A methionine on a helix of the target, an SCP2 domain-containing protein, lies amid the surface that our starting nanobody covers. Every structure and outcome described here comes from computation, and none has been checked by experiment.

Target sequence: MKLRVMLWLLGVMLKRALRRKPRFRERLTEMRGLDWGIATEDLSIARHYRMSPKGIESGTGLPVDLDLELRFEDAASAVRILRKPTQQAFLDGMMAGRVRLVGDSGDLTRLQKLLRDI

Starting nanobody: QVQLVESGGALVQPGGSLRLSCAASGFTFPIDGTRWYRQAPGKEREWVAGIYLKEGKTSYEDSVEGRFTISRDDARNTVYLQMNSLKPEDTAVYYCAAIATDDDGFLYFYWGQGTQVTVSS

Backbone model:
């Protein structure tokens, strides 16, 4: 329940940032968009975000054509990290095997820069 | 060019030992941590062990704890996975991954190409 609401709210925040944050829009344009997702490893909770300069859409599930996926061991791990998403929290989660990244390191860097501008 | 190169994979008998290496090159900022994963045929890639390179703190997946040990050689920019008391279920392609942070606080991750470990009579 809590994780599903957080991921839905993230979609709202991304759409708002595209409208209201010039630096966010500028970065998204430079990147030519980014399609990414967040899920638990068992896929019981999953959401994806298709981001382009023309608009952002979100939905449930993890399509196979995403650029980047963040897979969390379980919902508790995801909530703990996403509630206060510091660099150290992600480092510790990745080192302990509670967060797995599927995708390219360059896309992760681009996503991190984009999310700092929300 | 950032590179991670695994080596040391081999065919060994049950109960045997093997040491894997993960050599890193081309990094322009320090590696924060190195992790080992493995992928058995028909299964998803799973985490095995990790080391924080600054503190030297290690962690292990339950089924390998006590049998596998991570160590490092900072002069060669290499991390090792010592695997003892090997079992047939340890058969997999073993991958290393590096996590690094730049001066602006952005996380980077890199995968190696994998090395095959086979434990069989």
């Amino acid at each position: 329940m809590k994780l599903r609401v957080m991921l839905w709210l993230l979609g709202v925040m991304l759409k708002r940032a595209l409208r209201r944050k010039p630096r966010f829009r500028e970065r998204l344009t430079e990147m030519r968009g980014l399609d990414w997702g967040i899920a638990t490893e068992d896929l019981s909770i999953a959401r994806h975000y298709r981001m382009s300069p023309k608009g952002i859409e979100s939905g449930t599930g993890l399509p196979v054509d995403l650029d980047l996926e963040l897979r969390f061991e379980d919902a508790a791990s995801a909530v703990r990290i996403l509630r206060k998403p510091t660099q150290q929290a992600f480092l510790d989660g990745m080192m302990a095997g509670r967060v797995r990244l599927v995708g390219d390191s360059g896309d992760l860097t681009r996503l991190q820069k984009l999310l700092r501008d929300i | 060019q950032v590179q991670l190169v695994e080596s040391g994979g081999a065919l060994v008998q049950p109960g045997g030992s093997l040491r894997l290496s993960c050599a890193a090159s081309g990094f322009t900022f320090p590696i924060d941590g190195t992790r080992w994963y493995r992928q058995a045929p028909g299964k998803e890639r799973e985490w095995v062990a990790g080391i924080y390179l600054k503190e030297g703190k290690t962690s292990y997946e339950d089924s390998v704890e006590g049998r596998f040990t991570i160590s490092r050689d900072d002069a060669r920019n290499t991390v090792y996975l010592q695997m003892n008391s090997l079992k047939p279920e340890d058969t997999a392609v073993y991958y290393c991954a590096a996590i690094a942070t730049d001066d602006d606080g952005f996380l980077y991750f890199y995968w190696g190409q994998g090395t095959q470990v086979t434990v069989s009579s």

That methionine is the target's Met95, which forms a nonpolar patch with Leu91 and Met94. All mutations are made in the binder, whose three variable loops are CDR1, CDR2 and CDR3. Numbering is sequential along each chain and follows no antibody scheme. The starting design is the first running best.

## Trial 1: Proline for glycine

What happens when G50P in CDR2 joins Y110I in CDR3? The result is a large predicted loss. The binder's Gly50 only grazes target Met95, Tyr110 has no steady partner, and the variant cannot be placed reliably on the target. Proline may distort the backbone at position 50, though the two mutations are not separated.

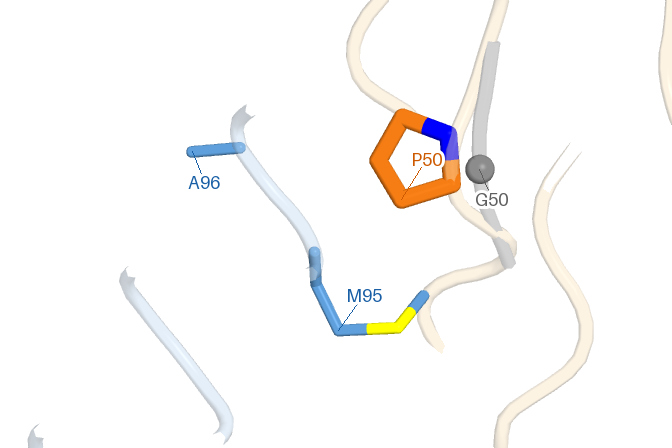
G50P, laid onto the earlier pose near target Met95 and Ala96, with the old residue gray, the new one orange and the target blue. Throughout, dashed lines are the polar contacts of just the one model drawn; the discussion ignores those that don't recur across predictions.

## Trial 2: Isoleucine in CDR2

Can a branched side chain replace a ring, as in Y52I? The calculation disfavors it. The binder's Tyr52 rests against target Leu91, Asp92 and Met95 and hydrogen-bonds to Asp92. Isoleucine offers neither a flat face nor a hydroxyl, which may be why the variant's position is uncertain.

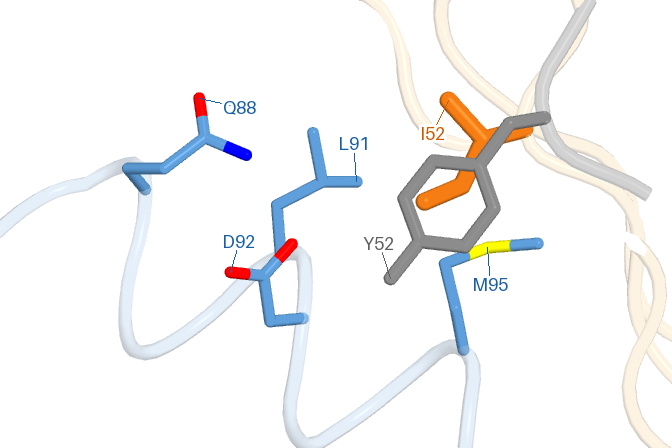
Y52I beside target Gln88, Leu91, Asp92 and Met95.

## Trial 3: Moving a ring

What if F106M and L107Y shift an aromatic ring one place along CDR3? This is predicted to diminish binding sharply. The binder's Phe106 lies against target Gln112, Lys113 and Arg116, while its neighbor Leu107 touches target Gln87 and bonds through its backbone to Gln112. No dependable arrangement emerges for the variant, suggesting that shape matters at one or both positions.

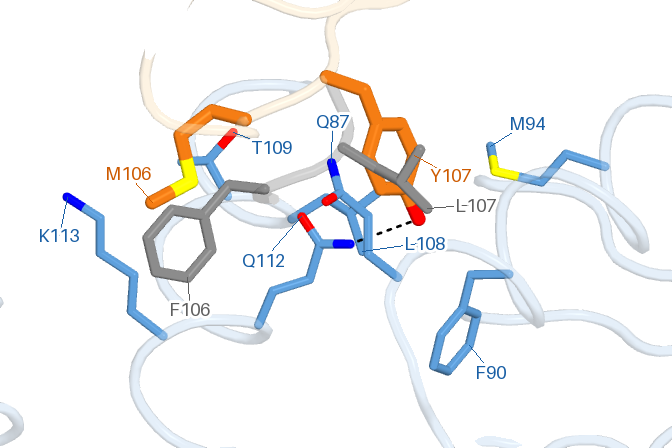
L107Y and F106M among target residues including Gln87, Gln112 and Lys113.

## Trial 4: Opposite charges

Do the same positions accept charges, through F106R and L107E? The pair is strongly disfavored by the calculation, with no clear binding geometry. Phenylalanine and leucine can cover the carbon-rich stems of the target's polar side chains. Charged replacements probably favor water, and target Lys113 and Arg116 may repel the arginine.

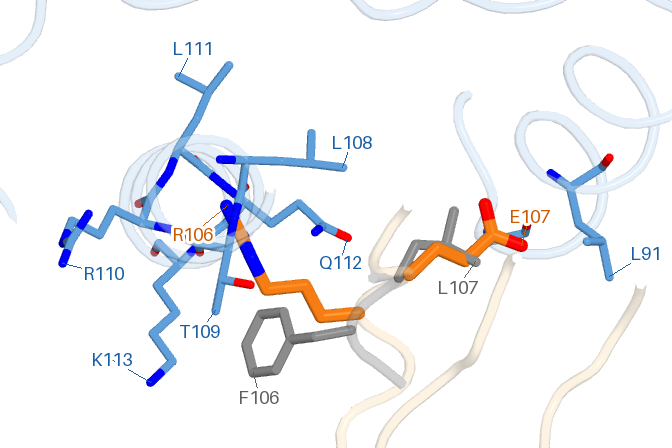
L107E and F106R, laid onto the earlier pose near target Gln87, Gln112 and Lys113.

## Trial 5: Valine and arginine

How does CDR3 respond to I99V with F109R? Predicted binding falls steeply. The binder's Ile99 covers target Leu91, Met94 and Met95, and its Phe109 meets target Met94 and Leu101. The variant's contacts are unclear, but either trimming the isoleucine or bringing a charge onto this oily surface could be costly.

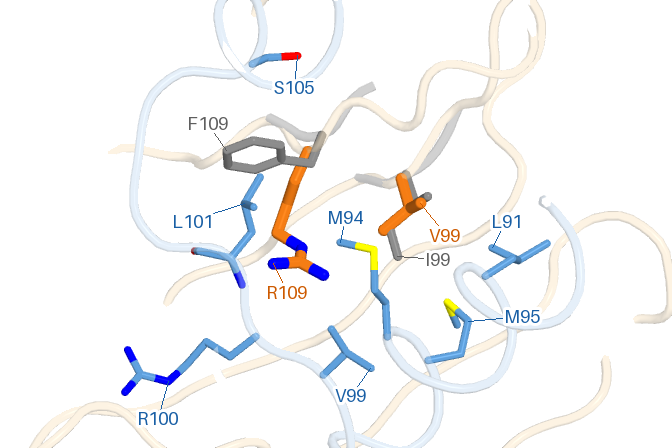
F109R and I99V, laid onto the earlier pose near target Leu91, Met94, Met95 and Leu101.

## Trial 6: Tryptophan in CDR3

What does extra nonpolar bulk do in I99W? It is predicted to destabilize the complex. Isoleucine already reaches target Leu91, Met94 and Met95, whereas the tryptophan variant finds no settled fit. Its rigid double ring may be too large for the space.

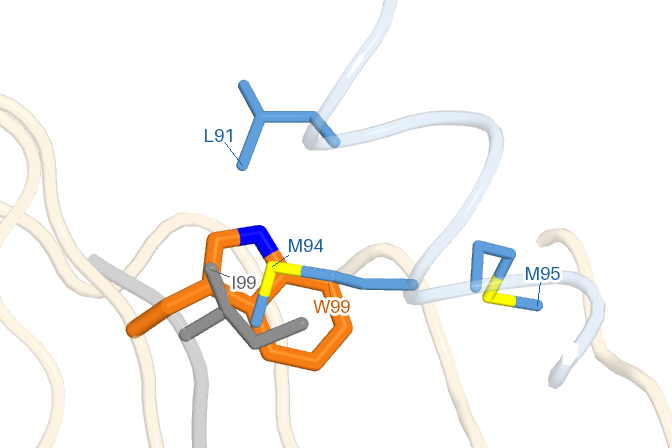
I99W beside target Leu91, Met94 and Met95.

## Trial 7: An amide and an acid

Would F106Q and L107D suit CDR3? They bring another large predicted loss, and the packing against target Gln87, Gln112 and Lys113 gives way to an uncertain placement. Lost nonpolar surface is a plausible cause. Every pair tried here removes both Phe106 and Leu107 from the binder, so their shares remain unknown.

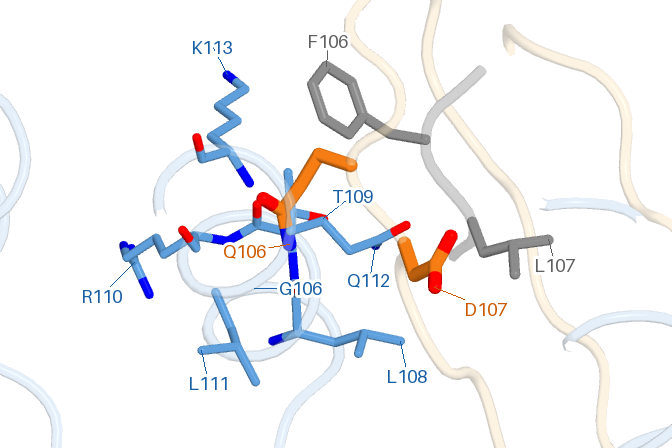
L107D and F106Q, laid onto the earlier pose near target Thr109, Gln112 and Lys113.

## Trial 8: Tyrosine for glycine

Is there room in CDR2 for G50Y? The calculation weighs heavily against it. Glycine's light touch on target Met95 might suggest a gap to fill, yet the tyrosine variant has no trustworthy fit. As with proline, the position may need glycine's small size or backbone freedom.

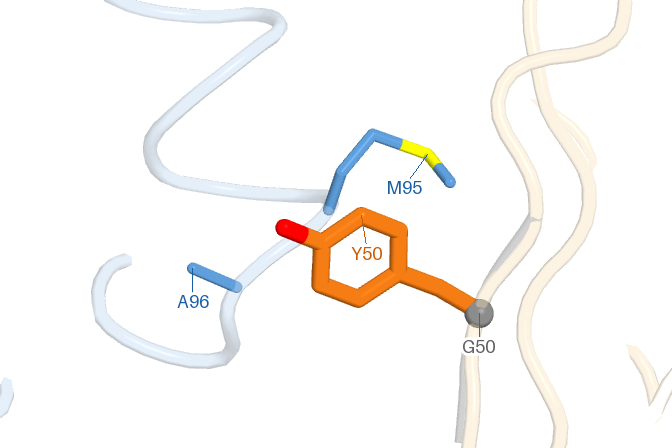
G50Y, laid onto the earlier pose near target Met95 and Ala96.

## Trial 9: Exchanging tyrosines

How do Y52H and Y110N fare together? They are predicted to diminish binding, and the variant's placement is unresolved. Histidine may fail to reproduce the bond from binder Tyr52 to target Asp92. The binder's Tyr110 has no lasting target contact, but its replacement could affect the loop itself.

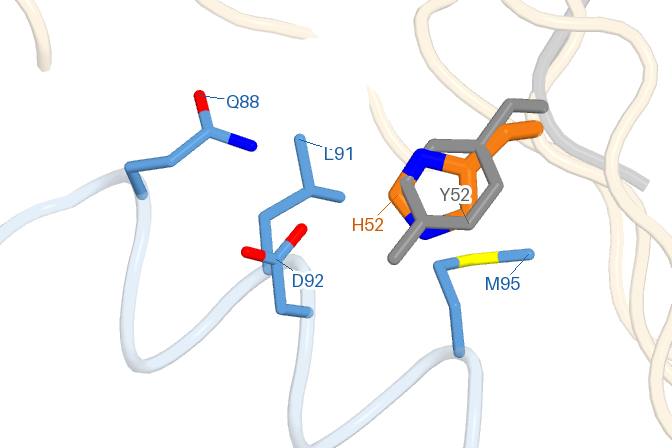
Y52H beside target Gln88, Leu91, Asp92 and Met95.

## Trial 10: Leucine for aspartate

What follows when D32L removes a charge from CDR1? A large predicted gain makes this the running best, and D32L is carried forward. Both side chains touch target Leu91, but leucine probably suits that nonpolar neighbor better than an acid that must shed water.

Other contacts shift too. The binder's Gly105 and Leu107 gain backbone hydrogen bonds to target Gln87 and Thr109, respectively, and its Tyr108 bonds to target Lys113. Binder Glu44 no longer sits near the like charge of target Glu41, although binder Arg35 loses its bond to target Met94.

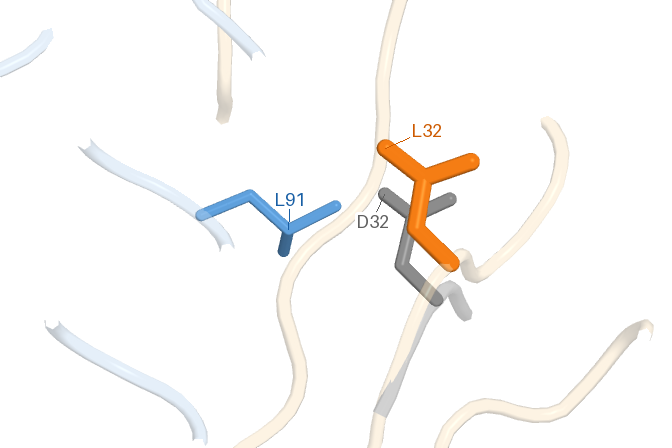
D32L beside target Leu91.

## Trial 11: Leucine for phenylalanine

Does F106L alone make a difference? Predicted binding is essentially unchanged, and the running best stays. Leucine keeps the contacts with target Gln112, Lys113 and Arg116, though the newly gained hydrogen bonds to target Thr109 and Lys113 disappear. A ring seems dispensable in this design if the side chain remains nonpolar.

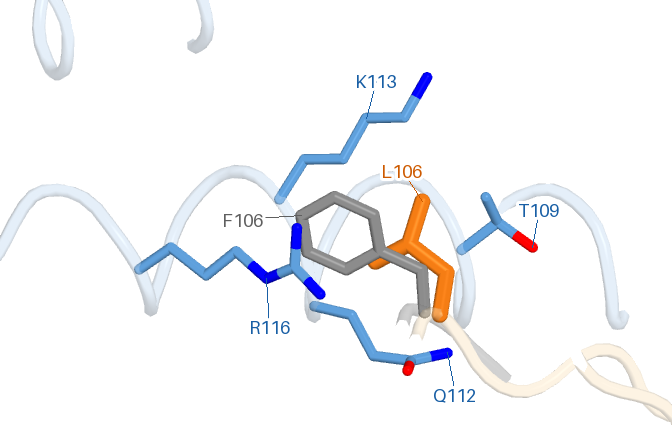
F106L beside target Thr109, Gln112, Lys113 and Arg116.

## Trial 12: Methionine and leucine

What comes of making two tyrosines nonpolar with Y52M and Y108L? The pair is predicted to destabilize the complex greatly. The binder's Met52 still covers target Leu91 and Met95 but loses the bond to Asp92. Binder Leu108 only brushes target Thr109 and cannot bond to Lys113. Hydrogen bonds to target Met95 and Ser105 also vanish, so lost polar contacts may explain the result.

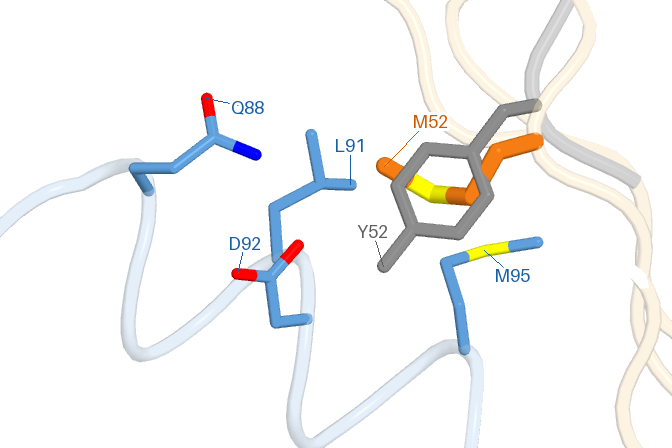
Y52M beside target Gln88, Leu91, Asp92 and Met95.

## Trial 13: Two arginines

Is added positive charge, from S59R and Y108R, useful? The outcome is a predicted loss. In CDR2, Ser59 bonds to the backbone of target Met95, whereas arginine rests on target Ala96 near Arg98, where repulsion is likely. Binder Arg108 scarcely reaches target Thr109, and the adjacent backbone loses its bonds to target Thr109 and Gln112.

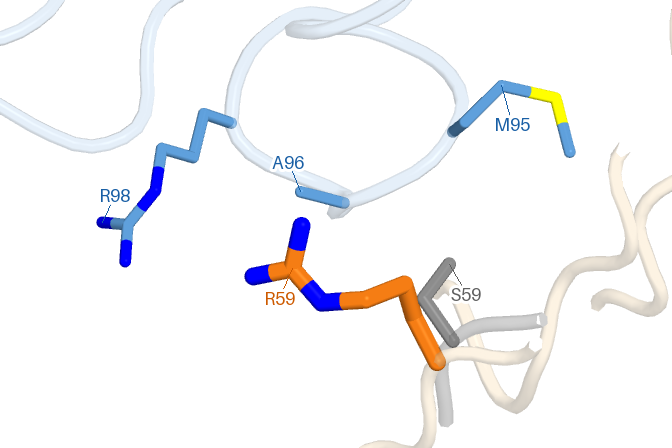
S59R beside target Met95, Ala96 and Arg98.

## Trial 14: A side chain at 33

Does CDR1 benefit from another leucine, through G33L? This mutation is disfavored by the calculation. Glycine skims target Met95, and leucine adds only a faint touch on Leu91. Despite some new contacts elsewhere, binder Leu32 and Arg35 lose their packing on target Leu91 and Met95, respectively, suggesting that the added bulk displaces its neighbors.

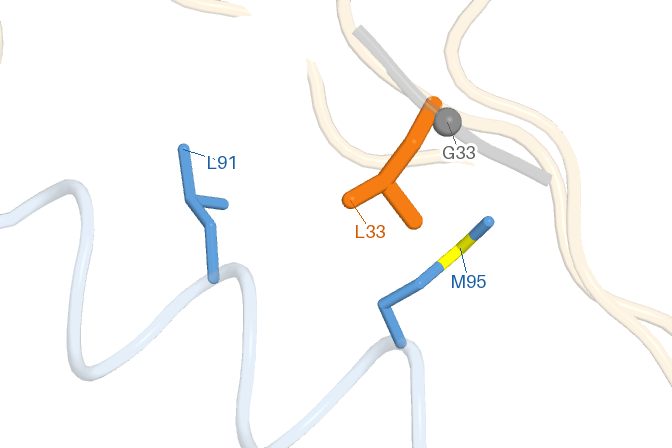
G33L beside target Leu91 and Met95.

## Trial 15: Isoleucine and glutamate

What if Y52I comes with F106E? The predicted loss is large, and no reliable complex emerges. Glutamate might seem a match for target Lys113 and Arg116, but it sacrifices nonpolar surface. Y52I removes the hydroxyl that bonds to target Asp92 and is already disfavored in the starting design, so glutamate's own effect is unclear.

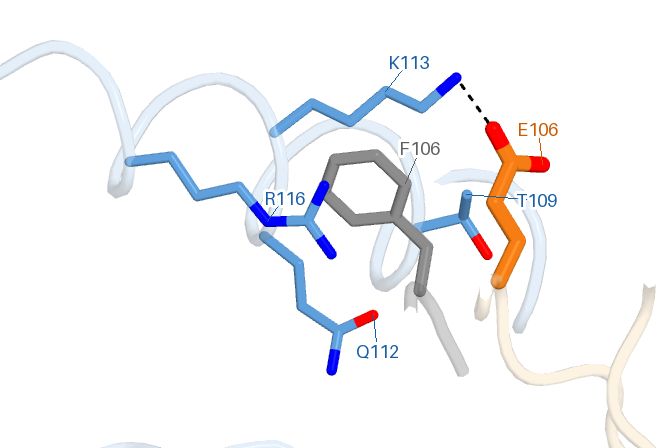
F106E beside target Thr109, Gln112, Lys113 and Arg116.

## Trial 16: Threonine out, threonine in

How do T34M in CDR1 and Y108T in CDR3 combine? They are predicted to boost binding, and both join D32L in the running best. Binder position 34 only grazes target Met95 before and after, while Thr108 gives up tyrosine's bond to target Lys113 and lightly touches Ser105 and Thr109.

These direct contacts do not explain the gain. It may arise elsewhere: binder Asp104 forms a salt bridge with target Lys113, framework Tyr37 meets target Arg100, and binder Ile99 regains contact with target Met95. Neither mutation can take sole credit.

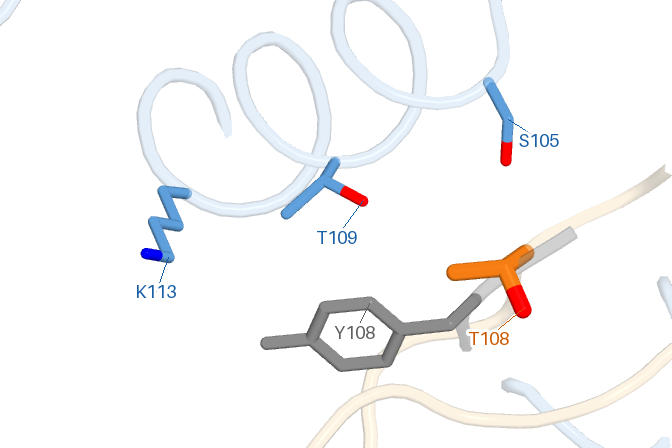
Y108T beside target Ser105, Thr109 and Lys113.

## Trial 17: Revisiting 106 and 108

What happens if T108Y restores the tyrosine alongside F106L? The combination is predicted to diminish binding. Packing at binder position 106 shifts from target Gln112 and Lys113 to Lys113 and Arg116, and the tyrosine rests on target Thr109 again. Bonds to target Gln87 and Arg116 appear, but the salt bridge and packing gained in the previous trial go. Since F106L is neutral in the earlier design, this hints that the threonine helps.

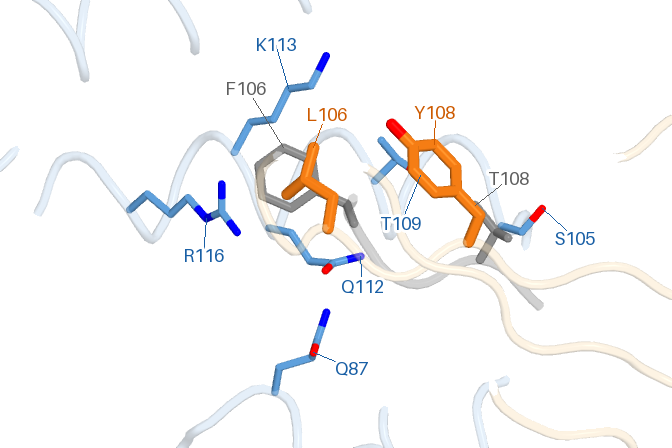
F106L and T108Y among target residues including Thr109, Gln112, Lys113 and Arg116.

## Trial 18: An isomer at 99

Does moving a branch point with I99L matter? The calculation finds little difference, so the running best keeps isoleucine. Leucine covers the same target residues, Leu91, Met94 and Met95, suggesting that size and nonpolar character count for more than exact branching.

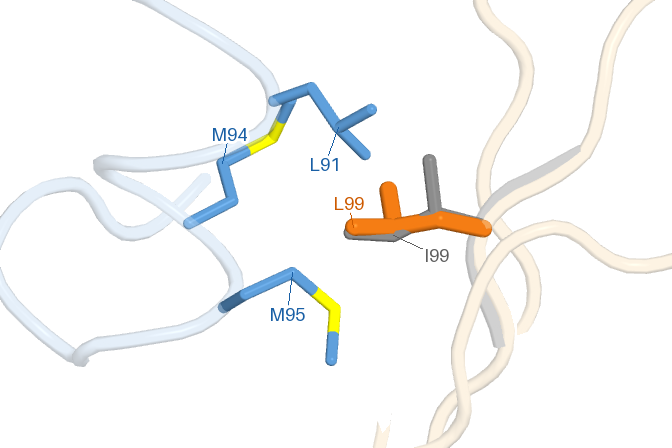
I99L beside target Leu91, Met94 and Met95.

## Trial 19: Branched residues in two loops

Where do G33I and F109L lead? They are predicted to destabilize the complex severely, leaving its geometry in doubt. The binder's Phe109 nestles among target Leu101, Gly103, Asp104, Ser105 and Leu108, with a backbone bond to Ser105. Leucine may fill that space poorly, while isoleucine at binder position 33 may crowd CDR1, as leucine seems to do there.

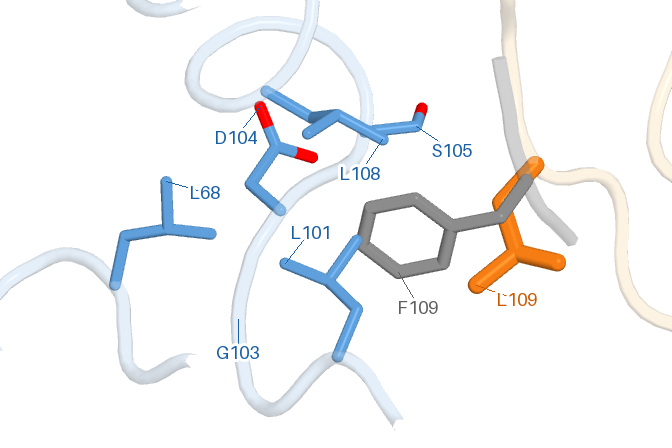
F109L among target residues including Leu101, Gly103, Ser105 and Leu108.

## What the target wants

The overall best design carries D32L, T34M and Y108T. It shows a large predicted gain over the start, and its interface is modelled with confidence.

Final nanobody: QVQLVESGGALVQPGGSLRLSCAASGFTFPILGMRWYRQAPGKEREWVAGIYLKEGKTSYEDSVEGRFTISRDDARNTVYLQMNSLKPEDTAVYYCAAIATDDDGFLTFYWGQGTQVTVSS

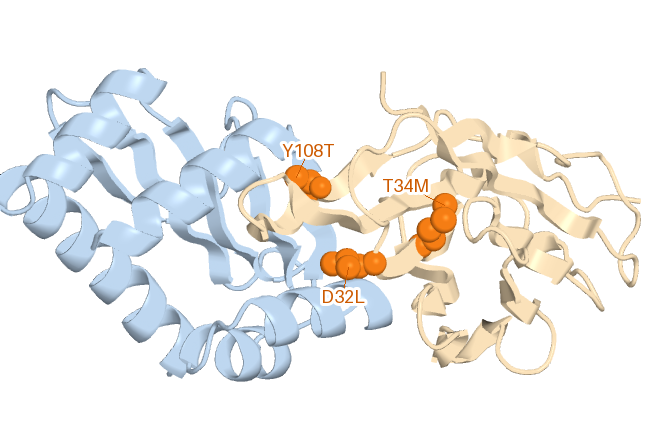
The final complex, with the target pale blue, the binder pale orange and side chains that differ from the start as orange spheres.

The predictions favor medium-sized nonpolar side chains over the target's Leu91, Met94 and Met95: leucine at binder position 32, and isoleucine or leucine at 99. Beside that patch, they favor binder Tyr52, which combines packing with a hydrogen bond to target Asp92. Binder Trp47 and Ser59 bond to the backbone of target Met95, and salt bridges join binder Glu44 to target Arg100 and binder Asp104 to target Lys113.

In CDR3, the favored design keeps Phe106, Leu107 and Phe109, although leucine can serve at 106 in one background, and the evidence for 107 and 109 comes only from paired mutations. The binder's Met34 and Thr108 are favored together. The predictions argue against enlarging binder Gly33 or Gly50, placing tryptophan at 99, replacing Tyr52, putting charges at the nonpolar CDR3 positions, or bringing arginine close to target Arg98.